The starting design is a helical minibinder of 84 residues, set against holo-[acyl-carrier-protein] synthase from Bacillales.

Target sequence: MIKGIGIDIVELNRMKDLLQRQKKIINRVLTPLEKDHFEALSEKRRIEFLAGRFAAKEAFSKAFGTGIGQNLSFLDIEIQKDEKGKPFIIKPFSEGVHLSISHSEQYAIAQVVIEKREEII

Starting design: GLSPASKSTVRILATEAFDIIIAFIKEQFPNDPDFVEEAKDFKKEMLENPDATLLVENLKDYKYMLSGLGDTLEAFIEKAEAAQ

Predicted structure:
């Protein structure tokens, strides 16, 4: 049973412009581990990575039902890749959380589905 | 803006929009004091040096960062675009 679903779409050019105007967005959106990965990428891949993580975290906040704010910040959400390179949400919790991220030349899109827990002790 | 009327409009829009932005950030991001200070600094800069294009671009940035204010900021963006 689905507890919530969220989707978010980000224009890559908007993200590029935002990053150039407000460099601190990196520290506001990305956890330290995610920032390490970001810094290792080429310039084009950095924009895709940032846009994808931003979209994924927004999508998670919509599926969770709070939006980004005092109860759930961007830094409370961490995305890692599994051994096959597939992104997944490890924080705040991973069980029952399904993430997909896709890119084109112009957009990054993320969708999150959170399953309803039948027994949350 | 180029005209005095456009500069006055930009100052009014910046004040109204950024007072809302600052209040929202204070409420929703209490553990990120730099976020509030950045918004205050931009408001101050826009009041000193009005620029309709820069206001539009920054309002769009805050619309992305503050999805809870999406409809509100879109209304300000439309007004600021008309002042360009």
């Amino acid at each position: 049973m689905i507890k919530g679903i969220g989707i978010d779409i980000v224009e890559l050019n908007r993200m590029k412009d935002l990053l150039q105007r407000q460099k601190k967005i990196i520290n506001r959106v990305l956890t330290p581990l995610e920032k390490d990965h970001f810094e290792a990428l080429s310039e084009k891949r950095r924009i895709e990575f940032l846009a994808g993580r931003f979209a994924a975290k927004e999508a998670f906040s919509k599926a969770f039902g709070t939006g980004i704010g005092q109860n759930l910040s961007f830094l409370d959400i961490e995305i890692q890749k599994d051994e096959k390179g597939k992104p997944f949400i490890i924080k705040p919790f991973s069980e029952g959380v399904h993430l997909s991220i896709s890119h084109s030349e112009q957009y990054a899109i993320a969708q999150v589905v959170i399953e309803k827990r039948e027994e949350i002790i | 803006g180029l005209s005095p009327a456009s500069k006055s409009t930009v100052r009014i829009l910046a004040t109204e929009a950024f007072d809302i932005i600052i209040a929202f950030i204070k409420e929703q991001f209490p553990n990120d004091p730099d976020f509030v200070e950045e918004a205050k600094d931009f408001k101050k800069e826009m009041l000193e040096n009005p620029d309709a294009t820069l206001l539009v671009e920054n309002l769009k940035d805050y619309k992305y960062m503050l999805s809870g204010l999406g409809d509100t900021l879109e209304a300000f963006i439309e007004k600021a675009e008309a002042a360009q």

The binder's third helix lies against a helical patch of the target. Its Glu57 and Asp61 form salt bridges with target Arg14 and Arg21, Lys60 and Tyr64 rest against Arg14, and Met65 meets Leu18, Gln22 and Ile25. Binder Asp32, Phe35 and Glu38 gather around target Arg28, while binder Gln28 and Phe29 engage the target loop from Ile68 to Gln70. However plausible, all the structures and binding effects described here are computed, not measured.

The first candidate, F35L, is predicted to bind worse than the starting design. Phe35, on the binder's second helix, lies against target Arg28, and leucine leaves no reliable pose to inspect. An aromatic ring offers arginine a flat, electron-rich face, which leucine probably cannot replace.

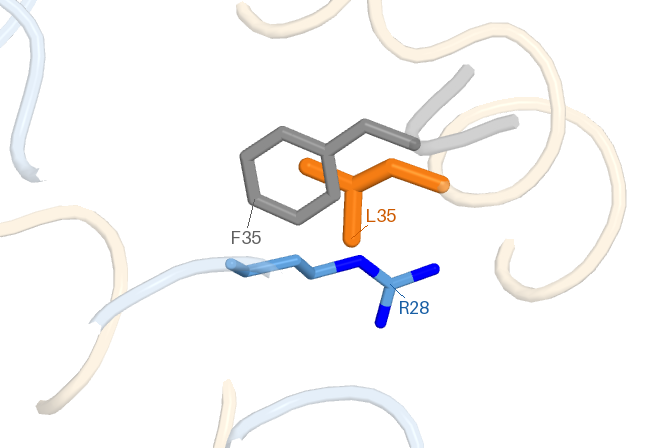
The F35L swap beside target Arg28, with the old side chain in gray, the new one in orange and the target residue in blue. Throughout, dashed lines are the polar contacts of just the one model drawn; the text counts only contacts that most of the models share.

With K60E, the design is predicted to bind far worse. Binder Lys60 rests against target Arg14, and although glutamate might seem a natural partner for arginine, the variant cannot be placed with confidence. The contacts do not explain the size of the loss.

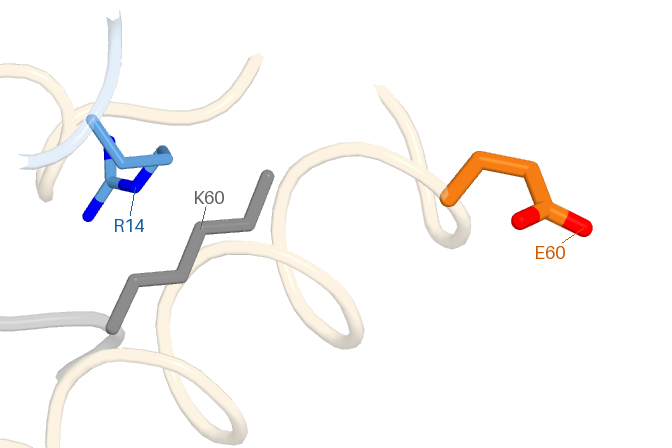
K60E near target Arg14, with the variant overlaid on the earlier design's pose.

Y64L+G70A is predicted to bind far worse. Binder Tyr64 leans on target Arg14, whereas Gly70, in the binder's fourth helix, has no lasting contact with the target. The variant's placement is uncertain, and because the swaps come together, neither can take the blame alone.

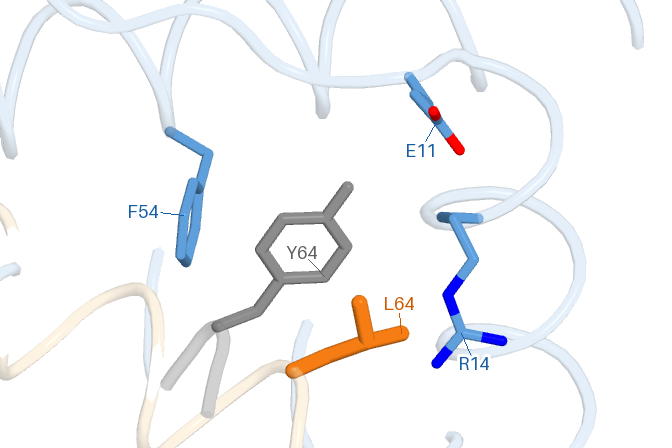
Y64L laid onto the earlier pose, with target Glu11, Arg14 and Phe54.

The F35V candidate is predicted to bind far worse. The ring that meets target Arg28 is again removed, and no dependable pose emerges. Valine is shorter than leucine and its branching suits helices poorly, which may explain why it costs more than F35L.

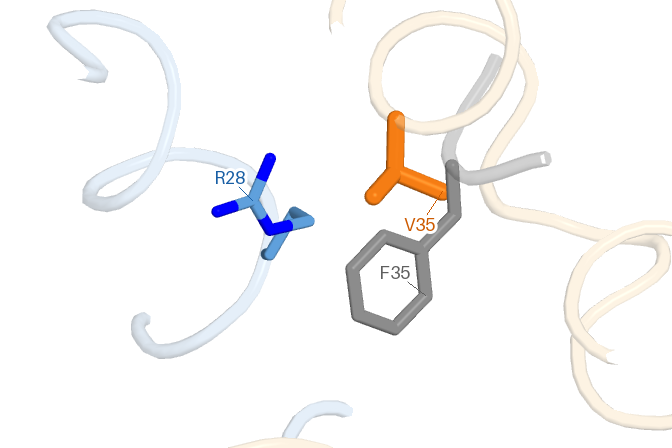
F35V beside target Arg28.

Combining K60D+M65W gives a design predicted to bind far worse. Binder Lys60 contacts target Arg14, and binder Met65 fits against Leu18, Gln22 and Ile25, but their replacements have no trustworthy placement. The acid at position 60 echoes K60E, and tryptophan may be too bulky, though their effects cannot be separated.

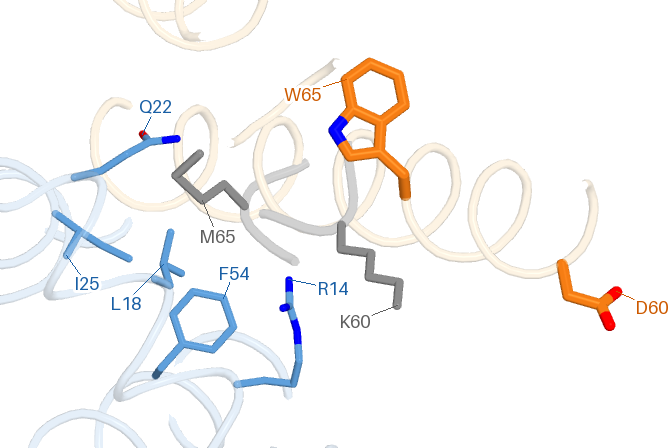
K60D+M65W superimposed on the earlier pose, with target Arg14, Leu18, Gln22, Ile25 and Phe54.

E57Q is predicted to bind about as well as the starting design, which remains the running best. Binder Glu57 forms salt bridges with target Arg14 and Arg21, while glutamine holds no steady contact. Binder Tyr64 picks up target Leu18, perhaps compensating. Salt bridges can also be worth less than they look, since charged groups must shed water to form them.

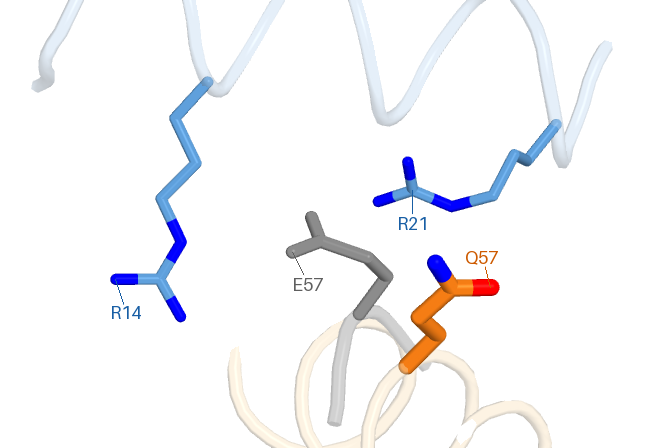
E57Q with target Arg14 and Arg21.

The N58L swap is predicted to bind better, and this candidate becomes the running best. Asn58, on the binder's third helix, only grazes target Arg21 and Gln22, and leucine just brushes Arg21. Elsewhere, binder Phe42 gains contact with target Gln22. The benefit may be indirect, with leucine steadying the helix or adjusting the packing nearby.

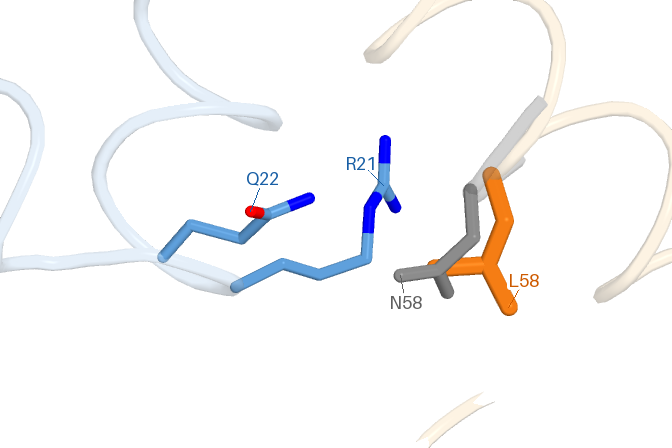
N58L with target Arg21 and Gln22.

Adding P30N leaves predicted binding essentially unchanged, and the swap is not kept. In this binder loop, proline and asparagine both merely skim target Gln70, so there appears to be little at stake.

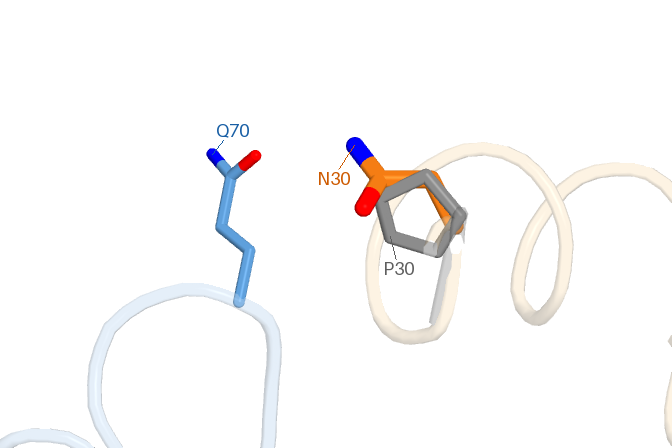
P30N near target Gln70.

A candidate carrying D61Y is predicted to bind far worse. Binder Asp61 pairs with target Arg14 and Arg21 and sits against Leu18, whereas the tyrosine variant finds no convincing pose. A large neutral ring probably both forfeits the charge pairing and crowds the site.

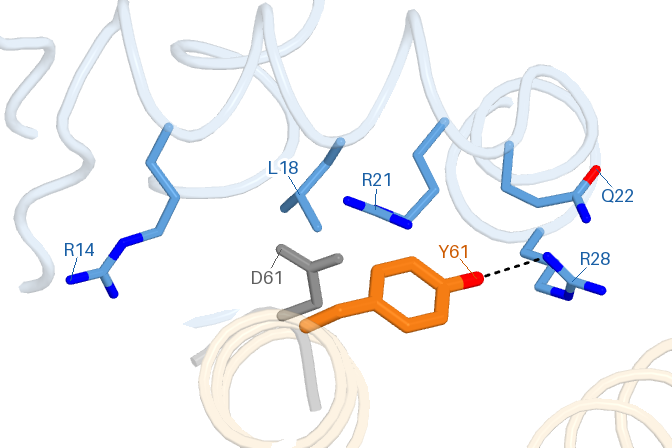
D61Y among target Arg14, Leu18, Arg21, Gln22 and Arg28.

F24Y+E38D is predicted to bind better, and both swaps join N58L in the running best. On the binder's first helix, Phe24 has no steady target contact, while Tyr24 lightly touches target Ile68. Just before the swap, binder Glu38 bridges only to target Arg28; the shorter Asp38 pairs with both Lys24 and Arg28 and also packs against Lys24. That is a plausible source of the gain, but neither swap is tested alone.

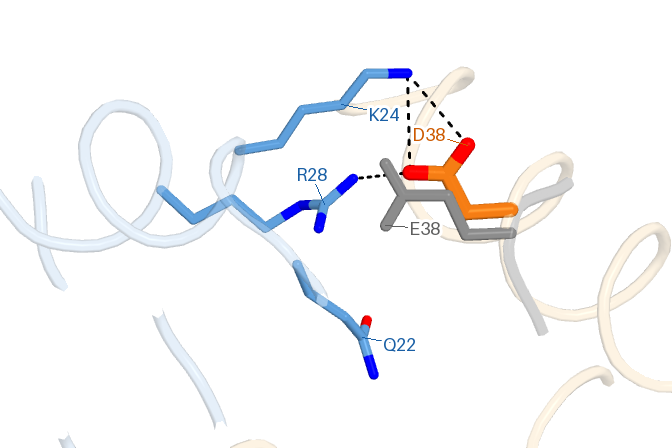
E38D with target Gln22, Lys24 and Arg28.

For E27Q, predicted binding is about level with the running best, which stays as it is. Glutamate and glutamine at this position on the binder's first helix both make only glancing contact with target Gln70, suggesting that the charge matters little.

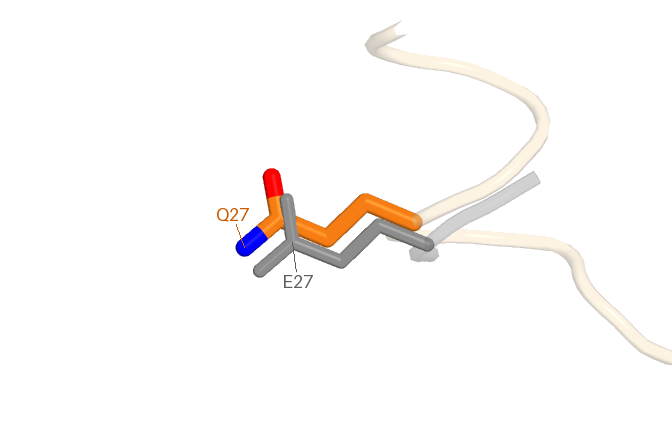
E27Q, with no target residue close enough to be drawn.

With F29I, the design is predicted to bind worse. Phe29 reaches from a binder loop to target Ile68, and isoleucine fails to hold that contact. Both side chains are hydrophobic, so the ring's reach and shape probably make the difference.

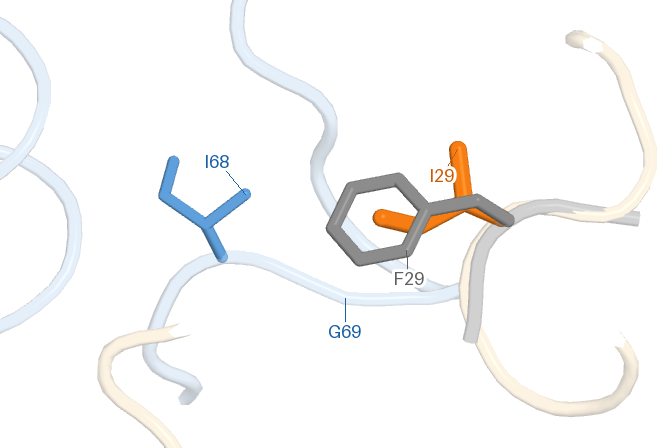
F29I beside target Ile68 and Gly69.

The pair F29E+D32Y is predicted to bind worse. Binder Glu29 trades contact with target Ile68 for a salt bridge to Arg28. Binder Tyr32 gives up aspartate's bridge to Arg28, instead hydrogen bonding to target Ser73 and lying against Ser73 and Leu75. Elsewhere, binder Tyr62 and Met65 gain contacts with target Gln22 and Arg28 respectively, but binder Gln28 stops packing against Gly69 and Asp38 loses its bridge to Arg28. The new contacts apparently do not repay those displaced.

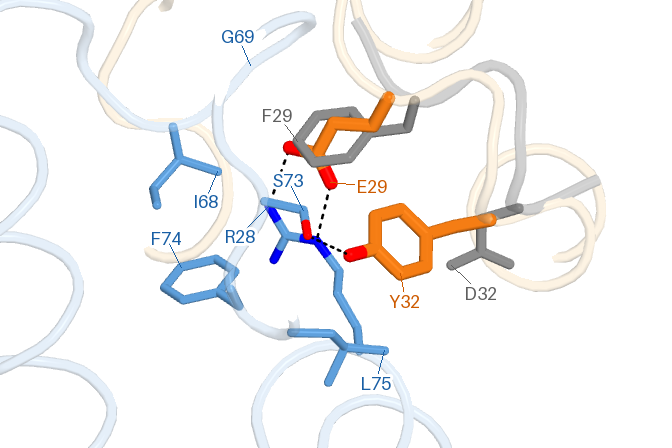
F29E+D32Y with target Arg28, Ile68, Gly69, Ser73, Phe74 and Leu75.

L54H gives a candidate predicted to bind worse. Leu54, on the binder's third helix, just reaches target Arg21, and histidine makes no stable contact. A close approach between like charges, binder Glu57 and target Asp17, also disappears, which ought to help. The contacts therefore leave this result unexplained.

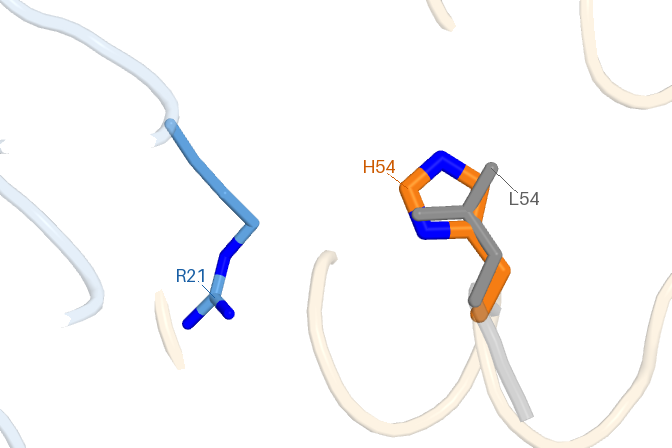
L54H near target Arg21.

The L58D candidate is predicted to bind far worse. Binder Leu58 has marginal contact with target Arg21 and Gln22, and aspartate keeps none, despite the nearby positive charge. So small a change in contacts hardly accounts for the loss. The order of leucine, then asparagine, then aspartate suggests that this position prefers a nonpolar, helix-friendly residue.

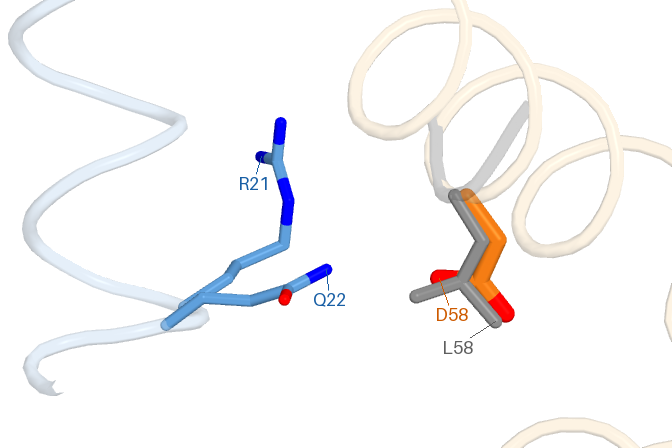
L58D with target Arg21 and Gln22.

Y64L, this time alone, is predicted to bind better and is carried into the running best. Before the swap, binder Tyr64 contacts target Val10, Arg14 and Phe54 and hydrogen bonds to the backbone of Glu11. Leucine keeps Arg14 and Phe54 and exchanges the rest for Met15 and Leu18, probably a snugger hydrophobic fit. This casts suspicion on G70A in the earlier pair, although the binder has also changed at other positions since then.

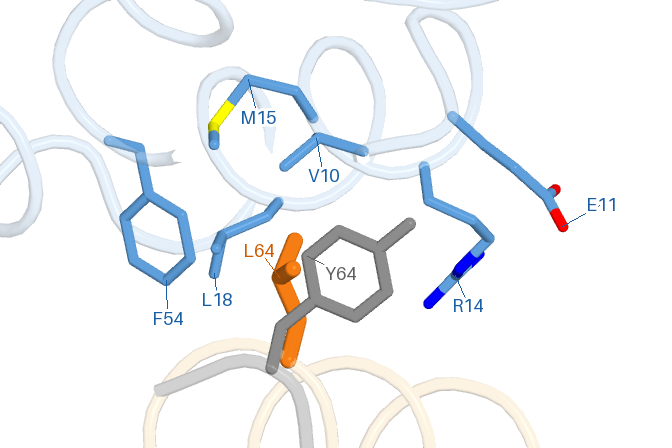
Y64L among target Val10, Glu11, Arg14, Met15, Leu18 and Phe54.

With F35D, the binder is predicted to bind far worse. Aspartate replaces the ring's packing against target Arg28 with a salt bridge, and binder Phe29 gains target Gly69. However, binder Asp32 loses its bridge to Arg28, while target Lys24 loses its bridge to binder Asp34 and its packing with Asp38. Another acid probably competes with those already present, while supplying none of the ring's surface.

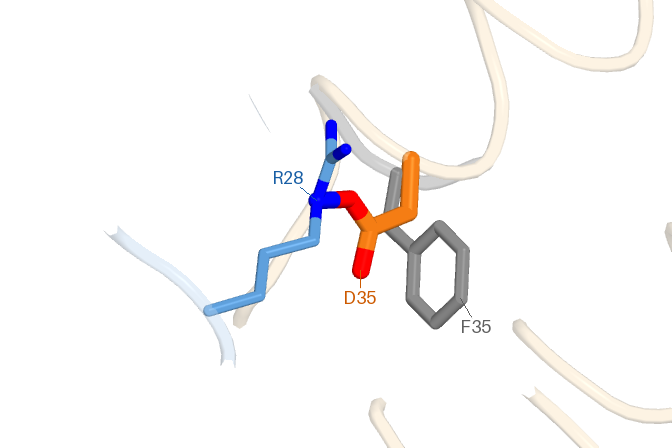
F35D beside target Arg28.

D61Q is predicted to bind worse. Glutamine keeps the contact with target Leu18 and a hydrogen bond to Gln22, and it adds packing against Arg21 and a hydrogen bond to the backbone of Asp17. Yet the salt bridges to Arg14 and Arg21 vanish, and Arg14 also loses its bridge to binder Glu57 and its packing with binder Lys60. Together with D61Y, this suggests that negative charge here helps organize the arginines.

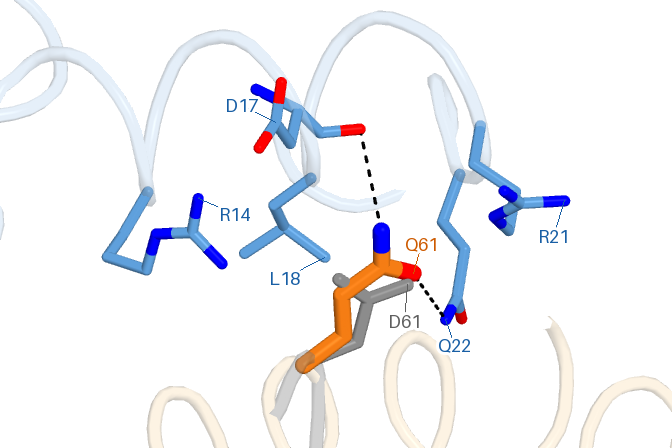
D61Q with target Arg14, Asp17, Leu18, Arg21 and Gln22.

The best design of the series carries F24Y+E38D+N58L+Y64L. It is predicted to bind far better than the starting design, and its interface is modelled with confidence.

Final design: GLSPASKSTVRILATEAFDIIIAYIKEQFPNDPDFVEDAKDFKKEMLENPDATLLVELLKDYKLMLSGLGDTLEAFIEKAEAAQ

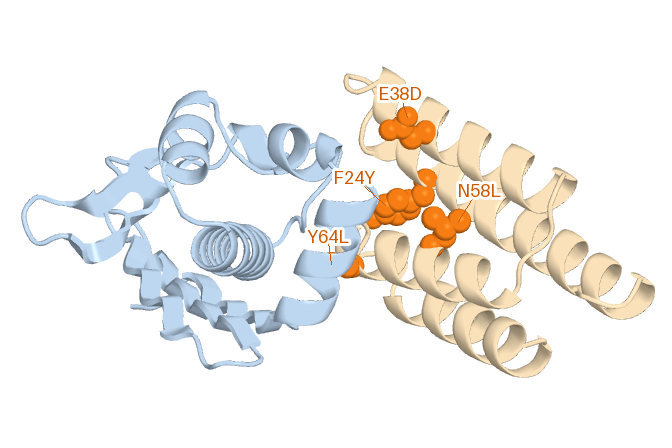
The whole final complex, with the target in pale blue, the binder in pale orange and the side chains that differ from the start as orange spheres.

Against this target, the predictions favor well-placed acids beside closely fitted hydrophobic side chains. On the binder's third helix, that means aspartate at 61 for target Arg14 and Arg21, leucine at 64 for the patch around Met15, Leu18 and Phe54, and lysine retained at 60. Leucine is also preferred at 54 and 58, despite little direct contact. Around target Lys24 and Arg28, the favored arrangement is phenylalanine at binder position 35, flanked by aspartates at 32, 34 and 38, the last tested only alongside Tyr24. Binder Phe29 supplies the ring for target Ile68.

Binder Gln28, Phe42, Met65 and Ser67 complete the modelled interface, meeting target Gln70, Gln22, Ile25 and Glu58 respectively, though no candidate isolates their worth. Binder positions 27, 30 and 57 tolerate the amide side chains tried. The predictions argue against removing the rings at 29 and 35, neutralizing or enlarging Asp61, and placing acids at 35, 58 or 60 simply because an arginine is nearby.